Side-chain swaps in a nanobody against bacterial DnaJ

The target is the bacterial molecular chaperone DnaJ, a partner of the Hsp70 protein DnaK, and the sequence used here may be just one domain of it. The site is a mostly helical surface that mixes charged side chains with aliphatic and aromatic ones. All structures and binding effects here are computed, not measured, and may be mistaken.

Target sequence: MGKYEEITKARKVLGLKEVATLQDIKNRYRELLKEWHPDLSNDNKEIRREKTVEIISAYRALMDYCEQYRFSFSKEEVEKYISPEEMWAKRFGRDPIWGNYSDDEQDEGI

Starting nanobody: QVQLVESGGGLVQVGGSLRLSCVVSGSLFSYSLIGWYRQAPGKRREMVADIVGDDNTRYAGSVKGRFTISRDNAKKTSYLQMNNVKPEDTGVYYCRLLGISTYWGQGTQVTVSS

Computed backbone of the complex, before any changes:
Amino acid sequence: MGKYEEITKARKVLGLKEVATLQDIKNRYRELLKEWHPDLSNDNKEIRREKTVEIISAYRALMDYCEQYRFSFSKEEVEKYISPEEMWAKRFGRDPIWGNYSDDEQDEGI
Amino acid sequence: QVQLVESGGGLVQVGGSLRLSCVVSGSLFSYSLIGWYRQAPGKRREMVADIVGDDNTRYAGSVKGRFTISRDNAKKTSYLQMNNVKPEDTGVYYCRLLGISTYWGQGTQVTVSS
């Protein structure tokens, strides 16, 4: 299985479009696990187990892809792209964006 | 509540072998991803190996062919078999459980001596 096919399969398992934020990936993962987790129904436990393994495998593949992605931090690149959070913070004088991020990798997401 | 307890760490000679264990309580172990991570002094924690389901395994390139991850669902235990160890394998090894939430163990020290 080629890399593109692996990533595309994982993306489709999570129901993501061809572009998505890291938060979109995490949200879809949690939504699908809450839907399919075998503790939520006595019906079709075998199917639910298989779906759960599939969802976790897809999430692993996409998160690994994201962690290996190389972003440019050059002045030219950074100055083209101001994040929505940074635009919001500048506009309203709110908390720094690093103070508002949750560490959902360290804690239970939900 | 979910608890992960690692064991089996210690001192091992270069080229030797060591087996780490991670016992998980209070979770649906069979469905979760079980992973092993390590942290060397002055470095960030890095993935070593993980397994999803019964046999869907992944390995870091630096350990492929030398380390083997496995699980025993009846004992809710994951094993990391470390063979042909190298000095760069020295570090604290952590067990990780990923389901809806992520849980970590406290870690077990592995020290490779020449």

Residues are numbered sequentially along each chain, without an antibody numbering scheme. The binder's three loops, CDR1, CDR2 and CDR3, all reach the target. Each step alters the parent sequence, meaning the best design up to that point, and is compared with it.

Grafting two CDR3 swaps, serine 101 to glycine and tyrosine 103 to asparagine, onto the starting sequence is predicted to loosen its grip sharply. Neither original residue touches the target consistently, yet the variant cannot be placed on it reliably. The contacts offer no explanation, though a more flexible backbone or the loss of a supporting aromatic ring could unsettle the loop. The parent sequence stays.

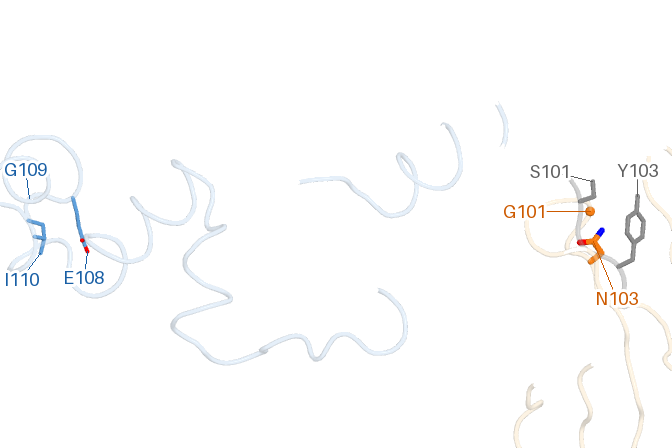
Serine 101 to glycine and tyrosine 103 to asparagine, with target Glu108, Gly109 and Ile110; in the close-ups, old side chains are gray, new ones orange and target residues blue. Only one of the repeated predictions is pictured each time, with dashes for its possible hydrogen bonds; the text follows the consensus of the predictions, so the two can differ.

Changing aspartate 50 to tyrosine in CDR2 and leucine 98 to isoleucine in CDR3 is predicted to reduce affinity greatly. In the parent, Asp50 forms a salt bridge with the target's Arg60 and Leu98 rests against the target's Tyr59. The variant has no dependable binding position. Losing the charge pair is a plausible cause, but the leucine swap may contribute, and both are dropped.

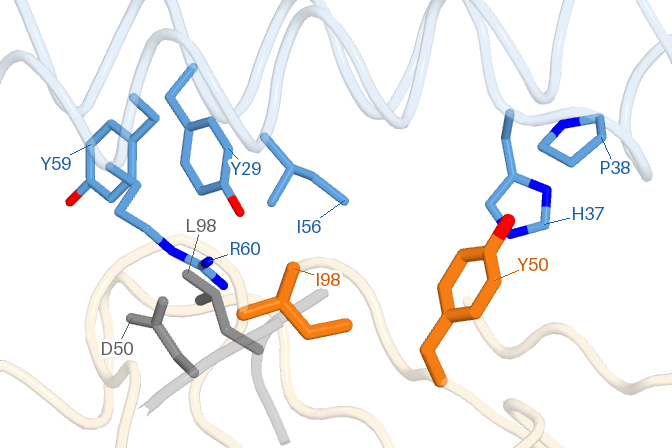
Aspartate 50 to tyrosine and leucine 98 to isoleucine, with target residues including Tyr59 and Arg60.

The calculations indicate that asparagine 56 to threonine, in CDR2, strongly disfavors complex formation. The binder's Asn56 makes hydrogen bonds to the target's Arg60, one involving the backbone, and with threonine no convincing complex emerges. The shorter, branched side chain probably cannot stand in for the amide, so asparagine stays.

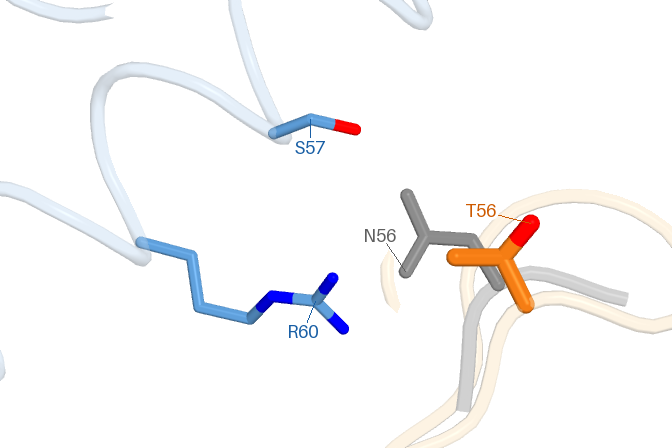
Asparagine 56 to threonine, with the variant laid onto the earlier pose beside target Ser57 and Arg60.

With tyrosine 31 to valine in CDR1 and valine 52 to isoleucine in CDR2 introduced, predicted affinity rises. The binder's Tyr31 lies against the target's Pro38 and Arg49, whereas valine meets Arg49 and Thr52. The binder's Ile52 keeps valine's contacts with the target's Val53, Ile56 and Arg60 and adds Ser57. Its extra carbon may fill this stretch of helix surface better, although the gain cannot be assigned to either swap alone. Both enter the parent sequence.

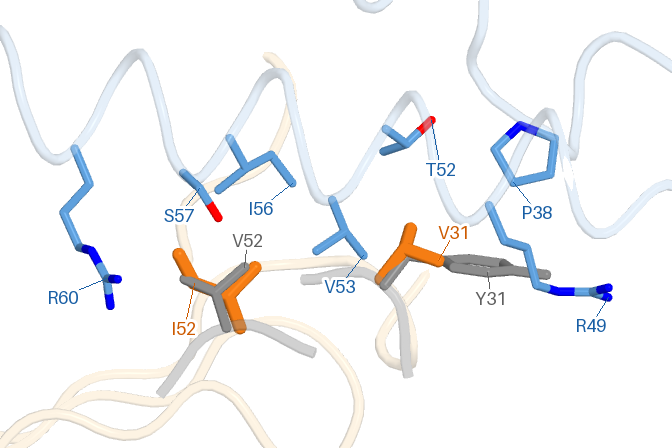
Tyrosine 31 to valine and valine 52 to isoleucine, with target Pro38, Arg49, Thr52, Val53, Ile56, Ser57 and Arg60.

The expected effect on affinity of leucine 33 to phenylalanine in CDR1, together with glycine 99 to phenylalanine in CDR3, is detrimental. The binder's Leu33 touches the target's Ile56 and Arg60, but the ring reaches only Ile56. Phe99 retains the backbone hydrogen bond to the target's Tyr29 and adds contact with the target's Leu33 and His37. Added contact does not ensure a better fit, and one or both rings may be too bulky. Neither is kept.

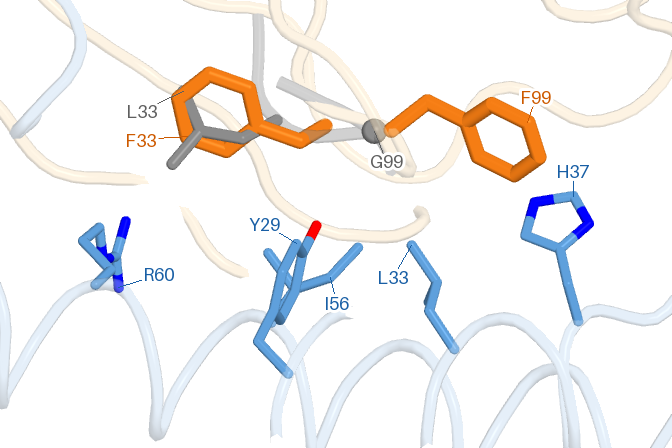
Leucine 33 and glycine 99 each changed to phenylalanine, with target Tyr29, Leu33, His37, Ile56 and Arg60.

Putting serine 101 to aspartate into the parent sequence improves its modelled grip on the target. Serine has no lasting partner, while aspartate forms a salt bridge with the target's Arg30. CDR1 also adjusts: Leu28 trades the target's Pro38 for Leu40, and the binder's Ser30 and Val31 pick up the target's His37 through a backbone hydrogen bond and packing, respectively. This lone swap likely helps by giving a basic target residue an acidic partner, and it is carried forward.

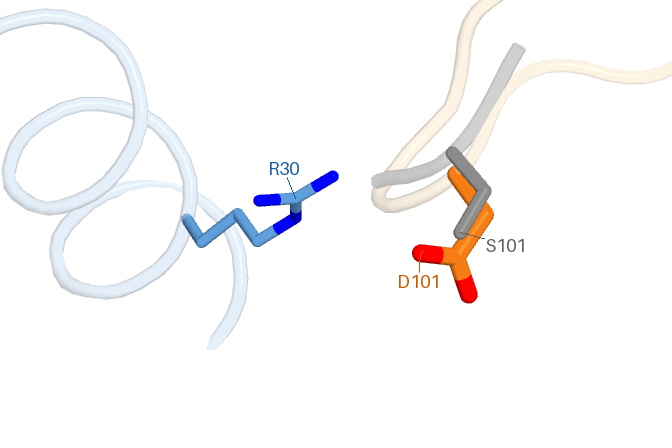
Serine 101 to aspartate, with target Arg30.

Compared with the updated parent, leucine 28 to alanine in CDR1 plus arginine 58 to asparagine in CDR2 is predicted to reduce affinity. Leu28 lies along the target's His37, Asp39 and Leu40, with a backbone hydrogen bond to Asp39, and alanine holds none of these. The binder's Arg58 forms a salt bridge with the target's Asp64 and leans on Arg60 despite their like charges. Asparagine only grazes the target's Arg30 and Lys34, with the nanobody in a different orientation. Two anchors seem to go at once, and the parent is retained.

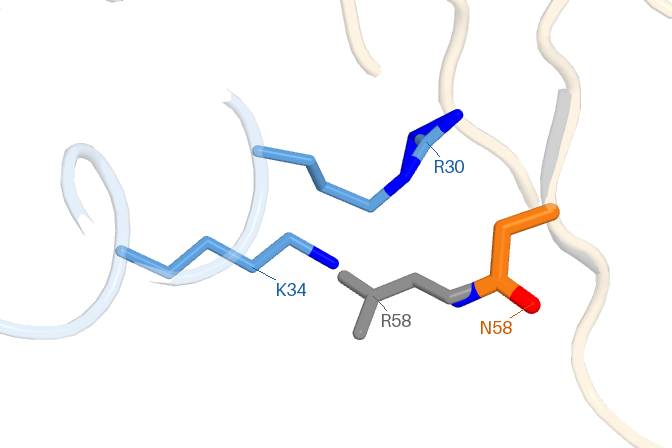
Arginine 58 to asparagine, with the old binder laid onto the new pose near target Arg30 and Lys34.

By calculation, aspartate 50 to tryptophan with leucine 98 to methionine heavily disfavors the complex. The parent's Asp50 pairs with the target's Arg60, and its Leu98 now touches both Tyr29 and Tyr59 on the target. The variant finds no trustworthy placement and is discarded. Again a neutral aromatic replaces the acid, which suggests that the salt bridge matters, but again position 98 changes too.

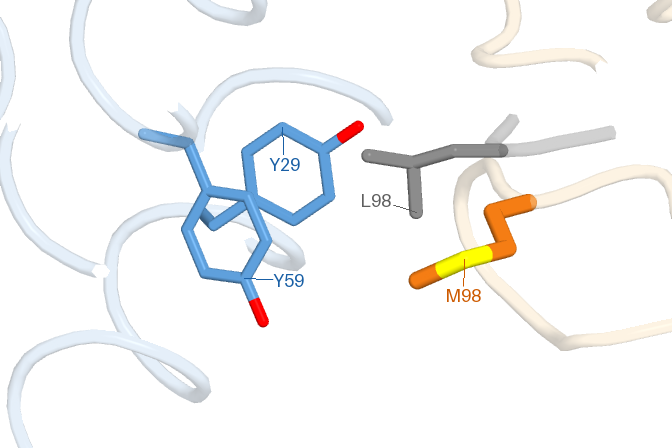
Leucine 98 to methionine, with target Tyr29 and Tyr59.

With serine 30 to glycine in CDR1 and arginine 58 to tryptophan in place, computed affinity falls steeply. The parent has a backbone hydrogen bond from Ser30 to the target's His37 and a salt bridge from Arg58 to the target's Asp64, while the variant's position is too uncertain to read contacts from. Glycine could loosen the loop, and tryptophan cannot supply the positive charge. Neither swap is adopted.

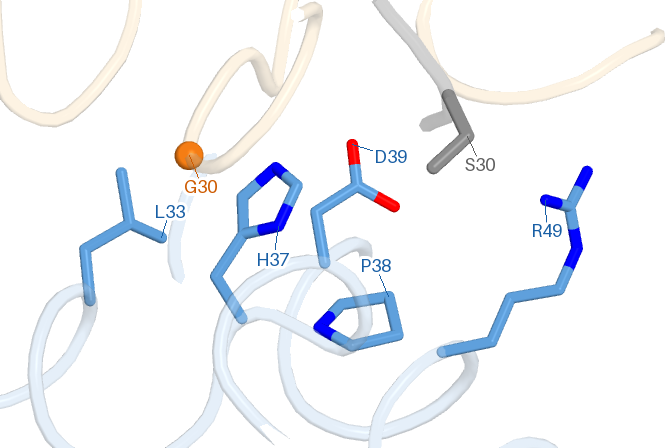
Serine 30 to glycine, with the variant laid onto the earlier pose near target residues including His37, Pro38 and Asp39.

The predicted effect of asparagine 56 to threonine, now made in the current parent, is detrimental. Asn56 hydrogen bonds to the target's Ser57 and Arg60, whereas threonine only brushes Arg60. The binder's Asp54 gains contact with the target's Val53, but CDR1 loses contacts with the target's His37, Pro38 and Leu40. The same swap in two backgrounds points to a need for the amide's reach and hydrogen bonding, and asparagine remains.

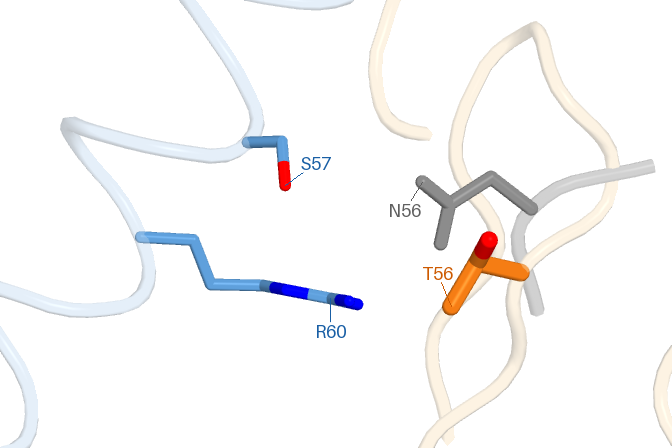
Asparagine 56 to threonine, with target Ser57 and Arg60.

Grafting threonine 57 to isoleucine in CDR2 and glycine 99 to alanine onto the parent is expected to tighten its hold. The binder's residue 57 has no steady partner before or after, and Ala99 makes the same backbone hydrogen bond to the target's Tyr29 as glycine does. These contacts do not account for the gain. Alanine might stiffen CDR3 without much bulk, or isoleucine might stabilize the local strand. Both join the parent sequence.

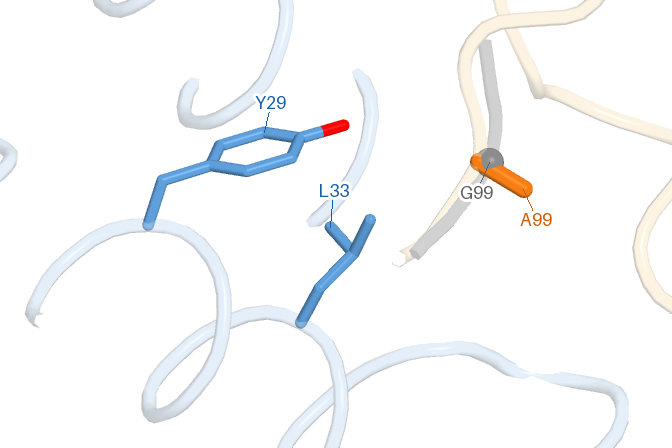
Glycine 99 to alanine, with target Tyr29 and Leu33.

Arginine 58 to lysine, combined with isoleucine 100 to phenylalanine in CDR3, is predicted to lower affinity relative to this parent. Lysine preserves the salt bridge to the target's Asp64 but no longer lies against Arg60. Ile100 packs against the target's Arg30, Leu33 and Lys34; phenylalanine keeps the latter two and meets Arg30 through a backbone hydrogen bond instead. CDR1 also loses its links to the target's Asp39 and Leu40, and the hydrogen bond from the binder's Ser32 to the target's His37. Shape appears to matter even when charge and hydrophobic character are conserved, and the pair is set aside.

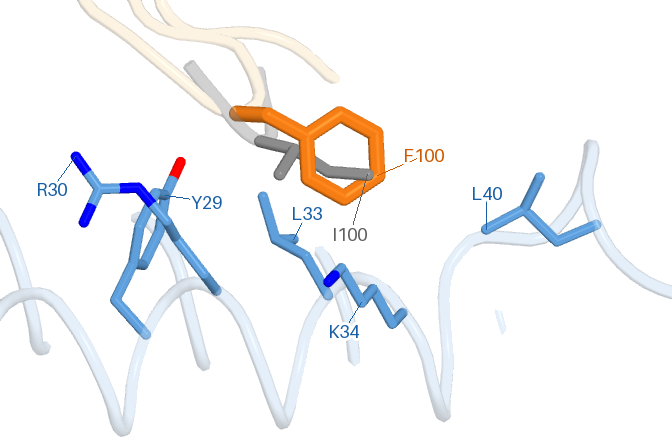
Isoleucine 100 to phenylalanine, with target residues including Arg30, Leu33 and Lys34.

The calculations have aspartate 54 to asparagine in CDR2, with leucine 98 to phenylalanine, strongly disfavoring the complex. Asp54 forms a salt bridge with the target's Arg49, while the neutral amide finds no regular partner. Phe98 touches the same target residues as leucine, Tyr29 and Tyr59, but the binder's Leu28 lets go of the target's Asp39 and Leu40, and Ile100 of the target's Arg30. The lost charge is the most visible suspect, though the larger ring could also displace the loops. The parent stands.

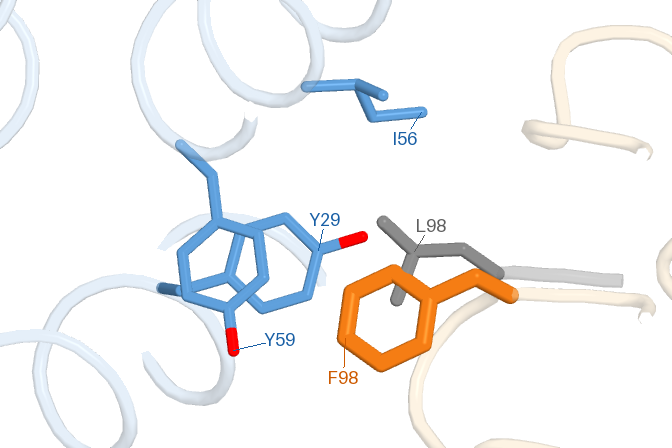
Leucine 98 to phenylalanine, with target Tyr29, Ile56 and Tyr59.

With arginine 58 to glutamate introduced alone, predicted affinity drops sharply. Arginine sits close to the target's Arg60, so an acid might seem suitable, but it also pairs with the target's Asp64, which an acid would repel. The nanobody docks differently, with Glu58 forming salt bridges to the target's Arg30 and Lys34. These apparently do not make up for the original arrangement, and arginine is kept.

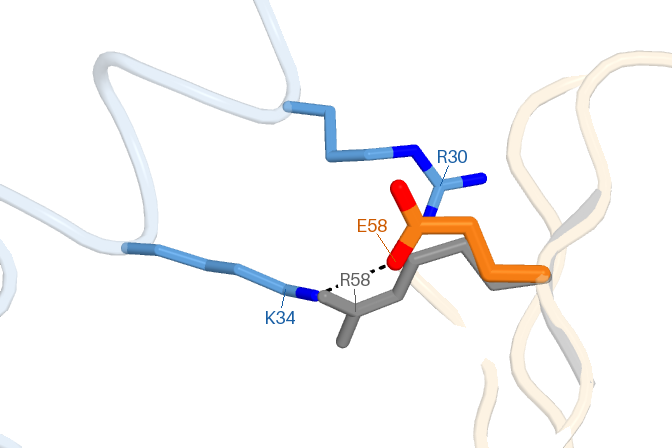
Arginine 58 to glutamate, with the old binder laid onto the new pose beside target Arg30 and Lys34.

The expected effect on affinity of glycine 53 to glutamine in CDR2, with aspartate 101 to alanine, is unfavorable. Glutamine turns a glancing contact with the target's Val53 into real packing, but alanine gives up the salt bridge to the target's Arg30. Backbone hydrogen bonds appear to the target's His37 and Arg60, while CDR1 loses its Ser32 hydrogen bond and its packing on the target's Leu40 and Ile56. The result fits the earlier benefit of Asp101, without clearing the glutamine, and both swaps are left behind.

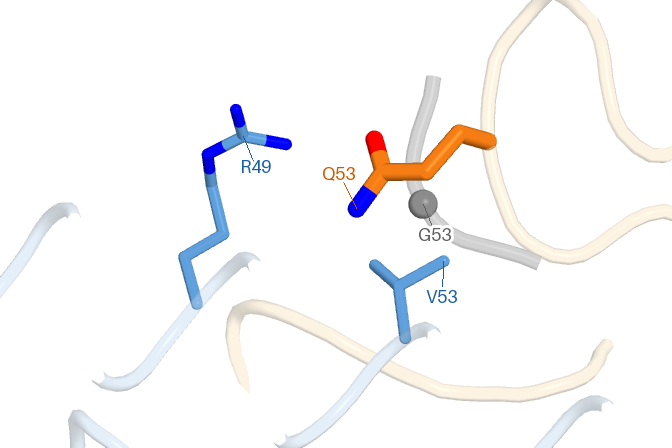
Glycine 53 to glutamine, with target Arg49 and Val53.

Adding asparagine 56 to serine and isoleucine 100 to phenylalanine to the parent weakens its modelled grip. Serine only skims the target's Ser57 and Arg60, without asparagine's hydrogen bond to Arg60. Phe100 touches the target's Leu33 and Lys34 but loses isoleucine's packing on Arg30, and the CDR1 hydrogen bonds to the target's His37 and Asp39 disappear. Like threonine, serine is probably too short, and the ring may share the blame. The parent is unchanged.

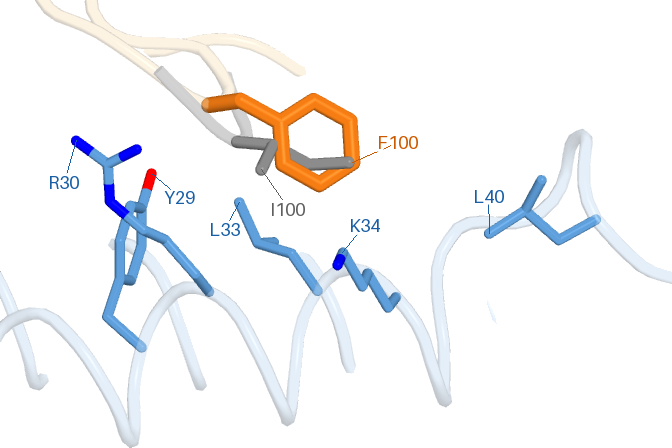
Isoleucine 100 to phenylalanine, with target Tyr29, Arg30, Leu33, Lys34 and Leu40.

Leucine 28 to glutamate together with isoleucine 52 to leucine is predicted to cut affinity severely. The nanobody shifts, so that Glu28 pairs with the target's Arg60, leaving the patch from His37 to Leu40 that leucine occupies. Leu52 lands on the target's Lys26 and Tyr29, away from isoleucine's place among Val53, Ile56, Ser57 and Arg60. The salt bridge from the binder's Asp54 to the target's Arg49 is among the other losses. An acid beside the target's Asp39 could drive the move, but the swaps are not separated, and neither is kept.

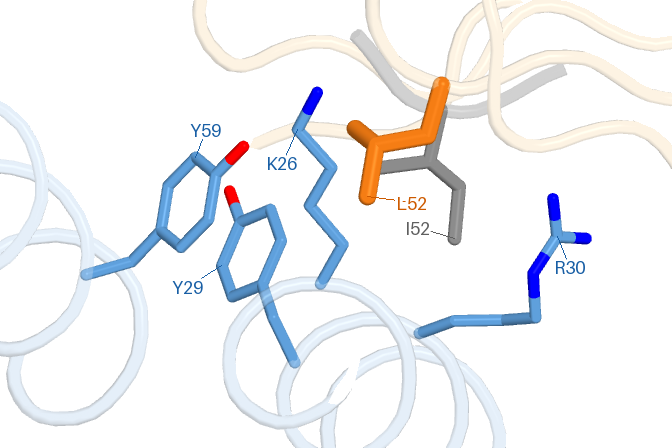
Isoleucine 52 to leucine, with the old binder laid onto the new pose near target Lys26, Tyr29, Arg30 and Tyr59.

The calculations indicate that isoleucine 52 to threonine disfavors complex formation. Threonine keeps the contact with the target's Arg60 but loses Val53, Ile56 and Ser57. Elsewhere the binder gains contacts with the target's Val53 and Arg60, while CDR1 rearranges and loses its hold on Leu40 and a hydrogen bond to His37. Threonine branches like isoleucine but is smaller and polar, so this patch probably rewards nonpolar bulk. Isoleucine stays.

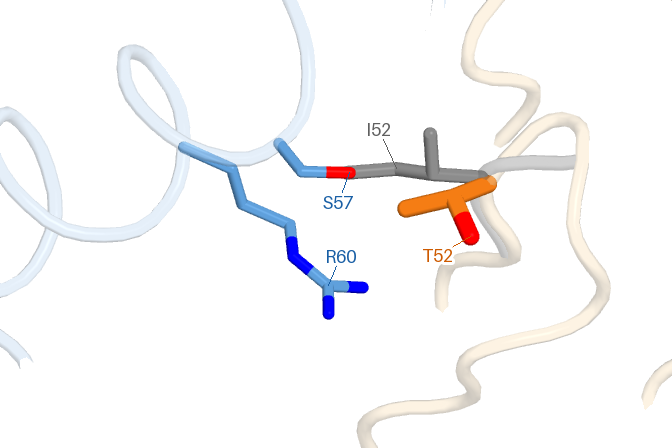
Isoleucine 52 to threonine, with the old binder laid onto the new pose beside target Ser57 and Arg60.

The best design overall carries tyrosine 31 to valine, valine 52 to isoleucine, threonine 57 to isoleucine, glycine 99 to alanine and serine 101 to aspartate. It is predicted to bind far better than the start, with moderate confidence in the modelled interface.

Final nanobody: QVQLVESGGGLVQVGGSLRLSCVVSGSLFSVSLIGWYRQAPGKRREMVADIIGDDNIRYAGSVKGRFTISRDNAKKTSYLQMNNVKPEDTGVYYCRLLAIDTYWGQGTQVTVSS

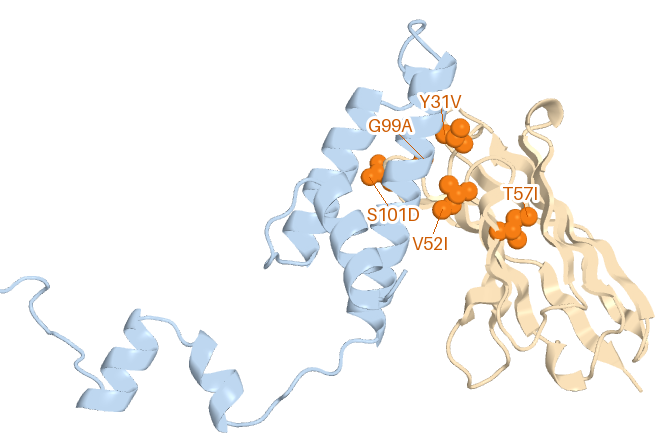
The whole final complex, with the target pale blue, the binder pale orange and the side chains that differ from the start as orange spheres.

The predictions favor a binder that answers the target's arginines with acids: Asp50 for Arg60, Asp54 for Arg49 and Asp101 for Arg30, of which only the last is tested on its own. The target's Arg60 also takes a hydrogen bond from the binder's Asn56 and packs against its Arg58, which supplies the positive partner for the target's Asp64.

Around these charges, the favored side chains are aliphatic. The binder's Ile52 and Leu33 cover the target's Ile56 and its neighbors, Val31 sits between the target's Pro38 and Val53, and Leu28 meets the target's His37 and Leu40. In CDR3, Leu98 lies against the target's Tyr29 and Tyr59, a small Ala99 keeps the backbone bond to Tyr29, and Ile100 rests on the target's Arg30, Leu33 and Lys34. The predictions argue against shortening Asn56, reversing the charge of Arg58 or putting a small polar residue at binder position 52. Removing the acids or adding aromatic bulk at binder positions 33, 50, 58 and 98 to 100 also looks unfavorable, though that evidence comes from paired swaps.